# Shaping a nanobody against a Streptomyces DUF6415 protein

A helical glutamate, touched by four residues of our starting nanobody, marks this site on the target, a DUF6415 family natural product biosynthesis protein from Streptomyces. All structures and binding effects here are computed, not measured.

Target: MSTTARGIPDAEAGALPIDLAVMREAAARMPAEGGGAPLSDEDLETLRLQLREHLALLVPAVEAAADGLPEGGEARRSARAFVFAARAHLRLGRGDTRLVRLSVVRKLADSVRTLCGHLERMAAS

Starting nanobody: EVQLVESGGGLVQAGGSLRLSCVASGITIDDDIMAWYRQPPGNERDWVATIGRFLISYADSVKGRFTVSRDNAKNTLYLQMNSLEPEDTATYYCWDLDNKIWGQGTLVTVSS

Predicted starting complex, target first:
């Protein structure tokens, strides 16, 4: 059985909508610096998975929006650089110690905040 | 091998209800970001709803009438459609963002 999807529209033609408020609220559970609310190990793992889900939506949305920007422009280069960083963060494992687990979650939260900012700026232009 | 198969479409009168199913085989859809799209006759495909482990969202045109859900034990995504209107007439497709596969579609026709 082939994936007879030749004539079927694919997802890149219709970007999935992003609710910036929802994604920013999740990222706020792990502030960039200075201790956030104390999280149990279980809640930290839940937040890690949630932020990864948000990035799975944000990365393709930012890429699609950036492709519509002028080639060679600073905005396009910046958006692509942060998409690259977010993908690198998505490749990180959970972490073996609580210190590493916190570091991983902070990186994911930073990527969510950054990509939300890029989408907001590109939508305003 | 790997596929999504929608079912449950058909002809229904305005005000009626249908439940669509999207059964996955060859993959497990646990925690995948899944979406429903629809393509009205002669028109472009429109987003309807998204479900992930931590998020659920709907197009404004279907909020309050449609509910997306998932049964991981059955490896199945659902779309409950209530208070159907003729404007809901379309071929409905499920999409798995994580695996990047579409279903084949199921036709819903809502008559006046």
């Amino acid at each position: 059985m082939s994936t007879t999807a030749r004539g079927i529209p694919d997802a890149e033609a219709g970007a999935l909508p992003i609710d910036l408020a929802v994604m920013r609220e999740a990222a706020a559970r792990m502030p960039a610096e200075g201790g956030g609310a104390p999280l149990s190990d279980e809640d930290l793992e839940t937040l890690r998975l949630q932020l990864r889900e948000h990035l799975a939506l944000l990365v393709p949305a930012v890429e699609a929006a950036a492709d519509g920007l002028p080639e060679g422009g600073e905005a396009r280069r910046s958006a692509r650089a942060f998409v690259f960083a977010a993908r690198a963060h998505l490749r990180l494992g959970r972490g073996d110690t609580r210190l590493v687990r916190l570091s991983v979650v902070r990186k994911l939260a930073d990527s969510v905040r950054t990509l939300c900012g890029h989408l907001e700026r590109m939508a305003a232009s | 091998e790997v596929q999504l198969v929608e079912s449950g479409g058909g002809l229904v009168q305005a005000g009626g209800s249908l439940r669509l199913s999207c059964v996955a085989s060859g993959i497990t859809i646990d925690d995948d970001i899944m979406a429903w799209y629809r393509q009205p006759p002669g028109n472009e495909r429109d987003w309807v709803a998204t479900i992930g482990r931590f998020l659920i969202s709907y197009a404004d045109s279907v909020k309050g009438r449609f509910t997306v859900s998932r049964d991981n034990a059955k490896n199945t995504l659902y779309l409950q459609m209530n208070s159907l209107e003729p404007e809901d007439t379309a071929t409905y497709y499920c999409w798995d963002l994580d695996n990047k596969i579409w279903g084949q579609g199921t036709l819903v026709t809502v008559s006046s």

Numbering is sequential along each chain, with no antibody scheme. That glutamate is target E53, met by the binder's CDR1 and CDR2, while the framework rests against target I8, A11, L16 and P17. Each step makes swaps in the parent sequence, meaning the best binder so far.

## Step 1: I33N, F54N, L55R

Problem: Binder I33 and L55 lie against target E53 and L57, and binder F54 against target T46, L49, Q50 and E53. Is binding predicted to be better with I33N, F54N and L55R?

Solution: No, far worse, and no reliable pose emerges. Making three hydrophobic side chains polar probably strips away too much packing.

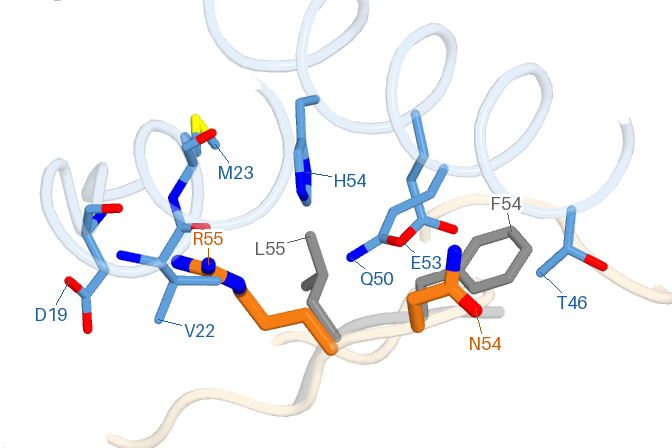
F54N and L55R on the parent's pose, with old side chains gray, new ones orange and target residues, including Q50, E53 and H54, blue. The close-ups each come from a single predicted structure, whose polar contacts are dashed; the text counts only contacts that most of the models share.

## Step 2: I33F, F54K, L55Y

Problem: The same three binder residues surround target E53. Would I33F, F54K and L55Y be worth keeping?

Solution: No, predicted binding declines sharply, and the binder's placement is uncertain. Lysine may be a poor substitute for a flat ring, but the swaps cannot be judged separately.

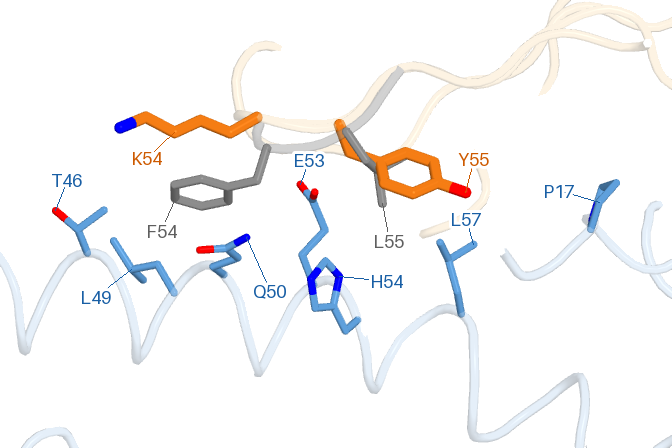
F54K and L55Y on the parent's pose, near target L49, E53 and L57.

## Step 3: G52K, R53K, F54N

Problem: Binder G52 grazes target E53, to which the backbones of binder R53 and F54 hydrogen-bond. After G52K, R53K and F54N, is the binder expected to attach better?

Solution: No, far less well, with no dependable pose. The ring is lost again, and lysine at 52 may crowd the helix.

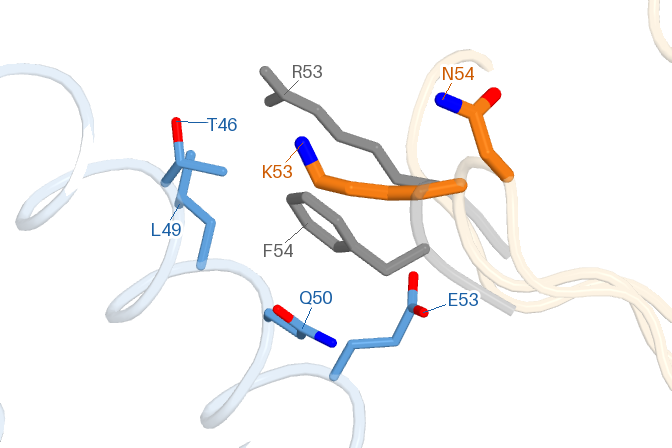
F54N and R53K on the parent's pose, beside target T46, L49, Q50 and E53.

## Step 4: G52N, R53Y, F54Q

Problem: What's the verdict on G52N, R53Y and F54Q, in that same stretch facing target E53?

Solution: Unfavourable, with much weaker predicted binding and no trustworthy contacts. Glutamine is longer than asparagine, but presumably still lacks the nonpolar surface of phenylalanine.

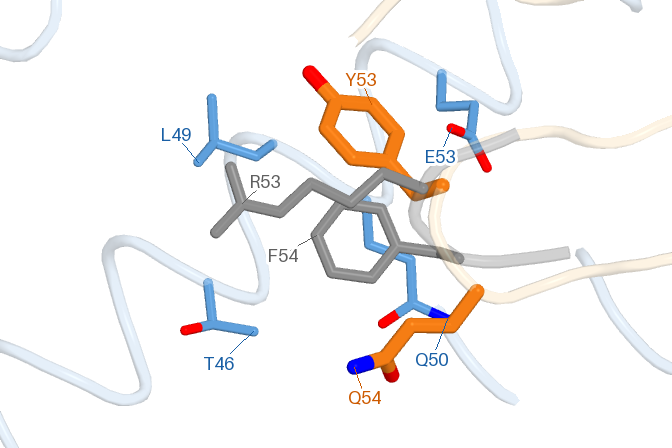
F54Q and R53Y on the parent's pose, facing target L49, Q50 and E53.

## Step 5: R53G, L55Q

Problem: Binder R53 meets target E53 through its backbone, while binder L55 also leans on target L57. Is modelled binding better with R53G and L55Q?

Solution: No, far worse. In a shifted pose, both backbone bonds to target E53 survive and binder Q55 hydrogen-bonds to target H54, but the leucine's packing disappears. The new bond apparently cannot repay that loss, and glycine may also loosen the loop.

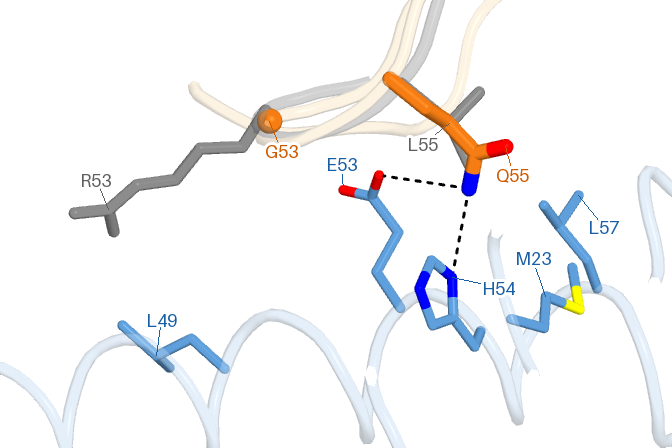
L55Q and R53G near target E53, H54 and L57.

## Step 6: I33H, W95V

Problem: Binder I33 rests on target E53 and L57, and W95 in CDR3 brushes target A11. Would I33H and W95V be worth adopting?

Solution: No, predicted binding falls steeply and the pose is unresolved. Histidine may suit the target leucine poorly, or the tryptophan may support CDR3. The starting nanobody is still the parent sequence.

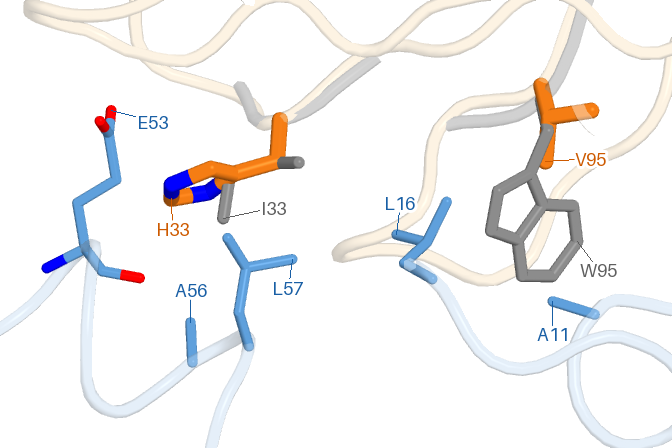
I33H and W95V on the parent's pose, with target A11, L16, E53 and L57.

## Step 7: G52A, L55Y, N99S

Problem: Binder G52 skims target E53, binder L55 sits on target E53 and L57, and N99 in CDR3 has no lasting contact. After G52A, L55Y and N99S, is attachment predicted to be better?

Solution: Yes, it is better, and this becomes the parent sequence. The pose shifts, with binder A52 against target E53. Binder Y55 hydrogen-bonds to the backbone of target D19 and nestles among target D19, V22, M23, H54 and L57. Binder W95 and L97 also gain contact with target L16 and G14, respectively.

Tyrosine plausibly fits because its ring covers nonpolar surface while its hydroxyl can reach the loop backbone. Still, no swap is isolated, and L55Y does not rescue step 2. Binder S99 makes no steady contact.

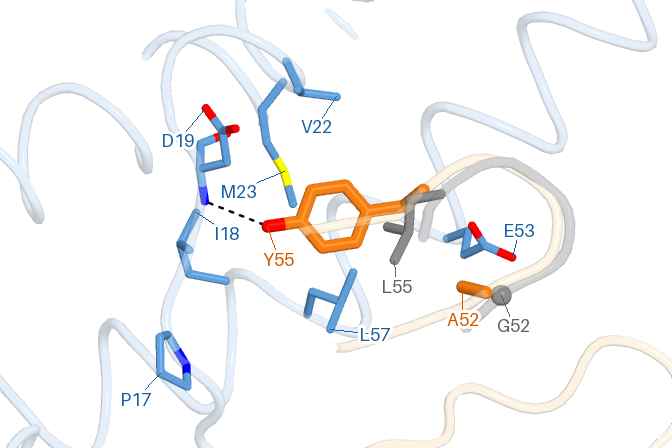
L55Y and G52A among target D19, V22, M23, E53 and L57.

## Step 8: F54P, Y55G, W95D

Problem: Binder F54 and Y55 cover the target's helices, and binder W95 touches target A11 and L16. What's the verdict on F54P, Y55G and W95D?

Solution: Unfavourable: computed binding is far weaker, without a credible pose. Losing three aromatic side chains probably empties much of the interface, and proline cannot donate a backbone hydrogen bond.

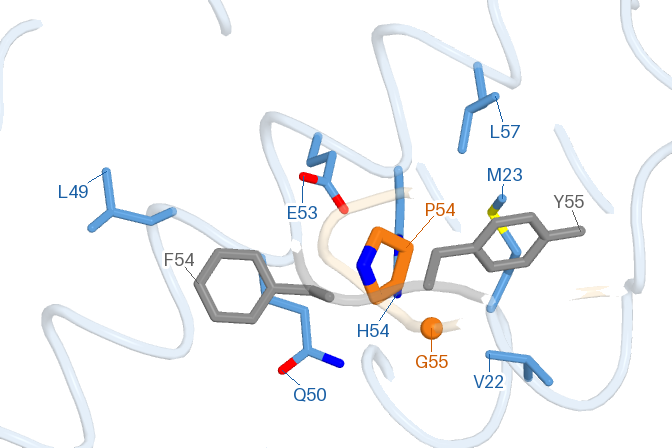
Y55G and F54P on the parent's pose, near target V22, M23, L49 and E53.

## Step 9: D31Y, F54Y, K100Q

Problem: Binder D31 grazes target E53, binder F54 reaches along the helix to target T46, and binder K100 lies against target E12. Is predicted binding better with D31Y, F54Y and K100Q?

Solution: No, worse. Binder Y54 keeps the other helix contacts but loses target T46, binder Q100 lets go of target E12, and binder Y31 remains marginal. As the pose shifts, CDR3 also loses packing against target A11 and G14. Keeping a ring at 54 may explain why the decline is milder than in other steps that change it.

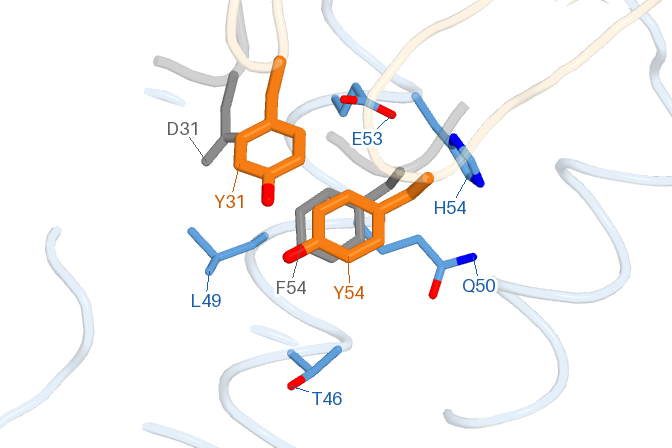
F54Y and D31Y beside target T46, L49, Q50 and E53.

## Step 10: A52R, Y55R

Problem: Binder A52 touches target E53, and binder Y55 bonds to the backbone of target D19. Would A52R and Y55R be worth keeping?

Solution: No, predicted binding drops heavily, leaving no reliable pose. The nearby acids make arginine look attractive, but fit seems to matter more here than opposite charge.

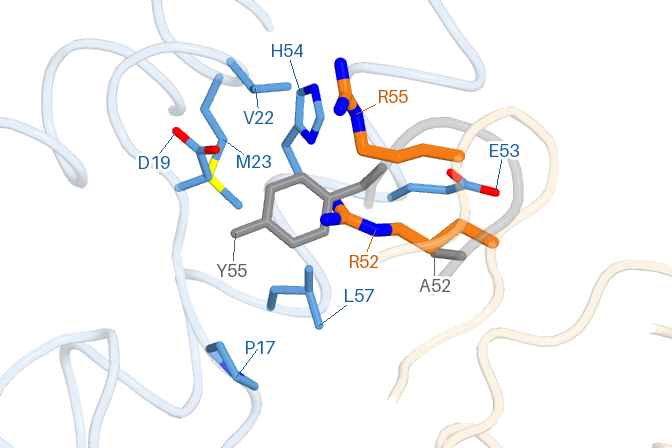
Y55R and A52R with target D19, M23 and E53.

## Step 11: T50R, F54K, K100L

Problem: Binder T50 brushes target L16, binder F54 covers the helix around target Q50, and binder K100 meets target E12. After T50R, F54K and K100L, is the binder expected to attach better?

Solution: No, far less well, and it cannot be placed with confidence. Lysine again replaces the ring, and arginine at 50 may be too bulky.

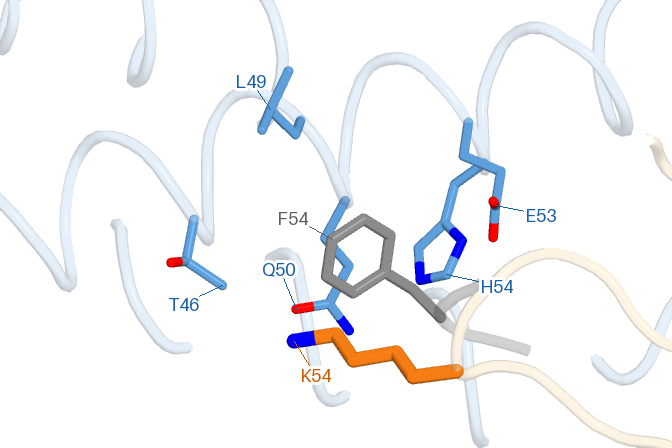
F54K on the parent's pose, against target L49, Q50 and E53.

## Step 12: I33Y, F54V, Y55F

Problem: Binder I33 and F54 flank target E53, and binder Y55 reaches target D19. What's the verdict on I33Y, F54V and Y55F?

Solution: Unfavourable, with far weaker modelled binding and an uncertain pose. Hydrophobicity alone seems insufficient: valine has less reach, phenylalanine lacks the hydroxyl, and tyrosine may overfill position 33.

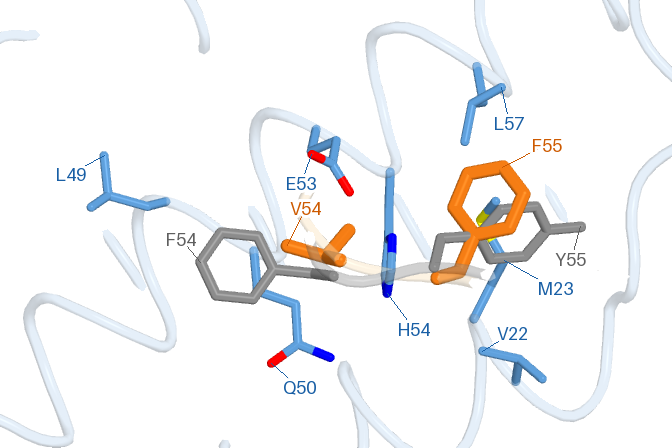
Y55F and F54V on the parent's pose, near target V22, M23, L49 and E53.

## Step 13: F54M, Y55W

Problem: Binder F54 spans target T46 to E53, while binder Y55 links target D19 to the helices. Is predicted binding better with F54M and Y55W?

Solution: No, far worse. Binder M54 holds only target L49 and Q50. Binder W55 hydrogen-bonds to target E53 but leaves target D19 and M23. The shifted binder gains contacts through T50 and S57 and loses those of A52, L97 and K100. Together, the flexible methionine and larger ring probably seat CDR2 less well.

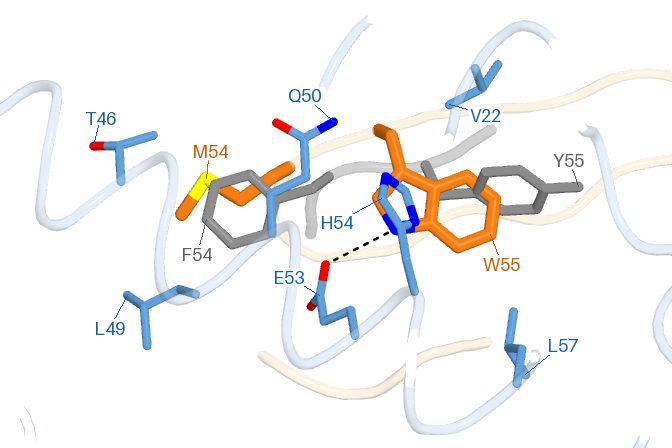
Y55W and F54M among target V22, L49, Q50 and E53.

## Step 14: F54I, L97F, K100R

Problem: Binder F54 lies on the helix bearing target E53, while binder L97 and K100 touch target G14 and E12. Would F54I, L97F and K100R be worth adopting?

Solution: No, computed binding declines greatly, with no dependable pose. Branched isoleucine may fail to mimic a flat ring, though the CDR3 swaps could contribute.

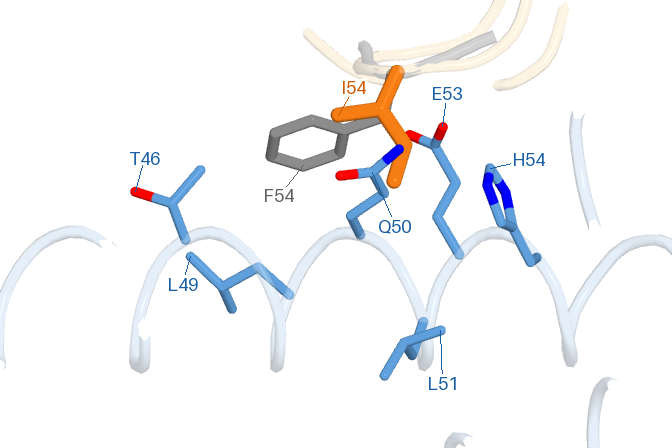
F54I on the parent's pose, beside target T46, L49, Q50 and E53.

## Step 15: D32H, S57N

Problem: Binder D32 has no steady contact, and binder S57 only skims target D19. After D32H and S57N, is the binder predicted to attach better?

Solution: Yes, it attaches better in the model, and both swaps join the parent sequence. Binder N57 and Y55 now both hydrogen-bond to the backbone of target P17, and binder I33 gains target A56. The asparagine's amide plausibly helps secure the target loop. Binder H32 has no lasting partner on the target, so contacts cannot explain any part it plays.

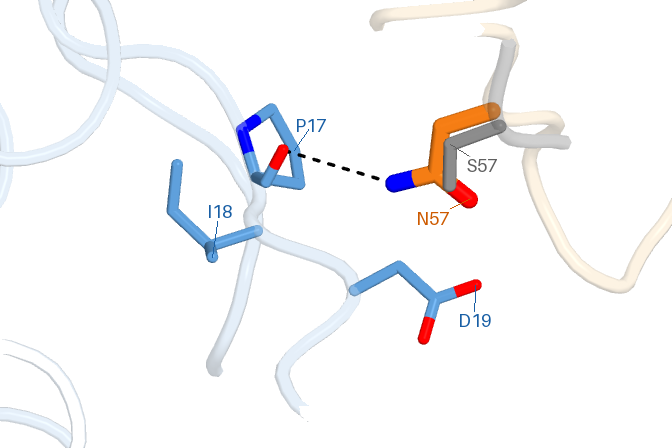
S57N beside target P17, I18 and D19.

## Step 16: R53P, F54M, N57S

Problem: The backbones of binder R53 and F54 bond to target E53, and binder N57 bonds to target P17. What's the verdict on R53P, F54M and N57S?

Solution: Unfavourable, with much weaker predicted binding. Binder P53 touches target E53 but cannot donate the backbone bond, and binder M54 misses target T46. The pose shifts and both bonds to target P17 vanish. These losses likely outweigh a new contact between binder W95 and target A13.

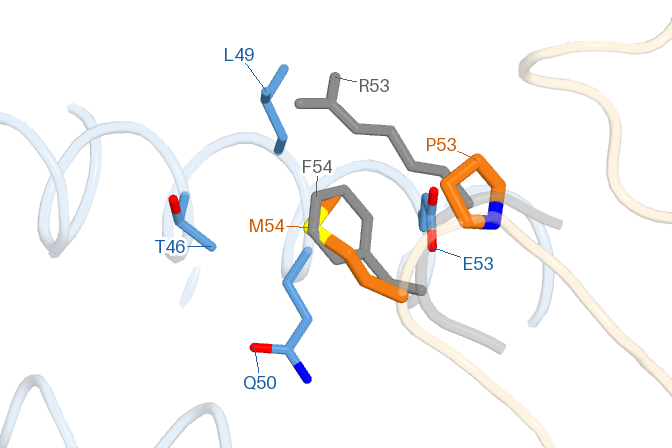
F54M and R53P facing target T46, L49, Q50 and E53.

## What this target wants

The best design comes from step 15 and carries D32H, G52A, L55Y, S57N and N99S. It is predicted to bind far better than the start, with a confidently modelled interface.

Final nanobody: EVQLVESGGGLVQAGGSLRLSCVASGITIDDHIMAWYRQPPGNERDWVATIARFYINYADSVKGRFTVSRDNAKNTLYLQMNSLEPEDTATYYCWDLDSKIWGQGTLVTVSS

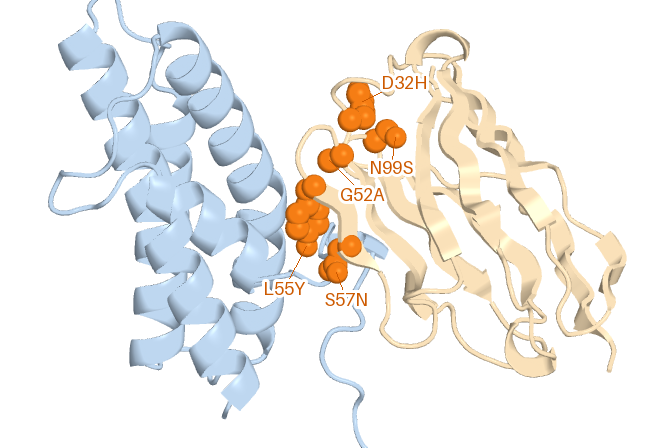
The final complex, with the target pale blue, the binder pale orange and side chains that differ from the start as orange spheres.

The predictions favor an interface centred on CDR2. Binder position 54 appears to want phenylalanine against target T46, L49, Q50 and E53: every replacement fares worse, although always alongside other swaps. Around target E53, the favored binder has a small alanine at 52, backbone hydrogen-bond donors at 53 and 54, and a nonpolar isoleucine at 33.

Tyrosine at binder 55 bridges the target's helices and loop backbone, with asparagine at 57 adding a bond to target P17. Binder Y37, W47, W95, L97 and W102 supply nonpolar cover for the target stretch from P9 to P17.

The predictions argue against combinations that remove the ring at binder 54, put long charged side chains at 50, 52 or 55, or trade nonpolar packing for polar contacts. They favor hydrogen bonds added while the packing is preserved.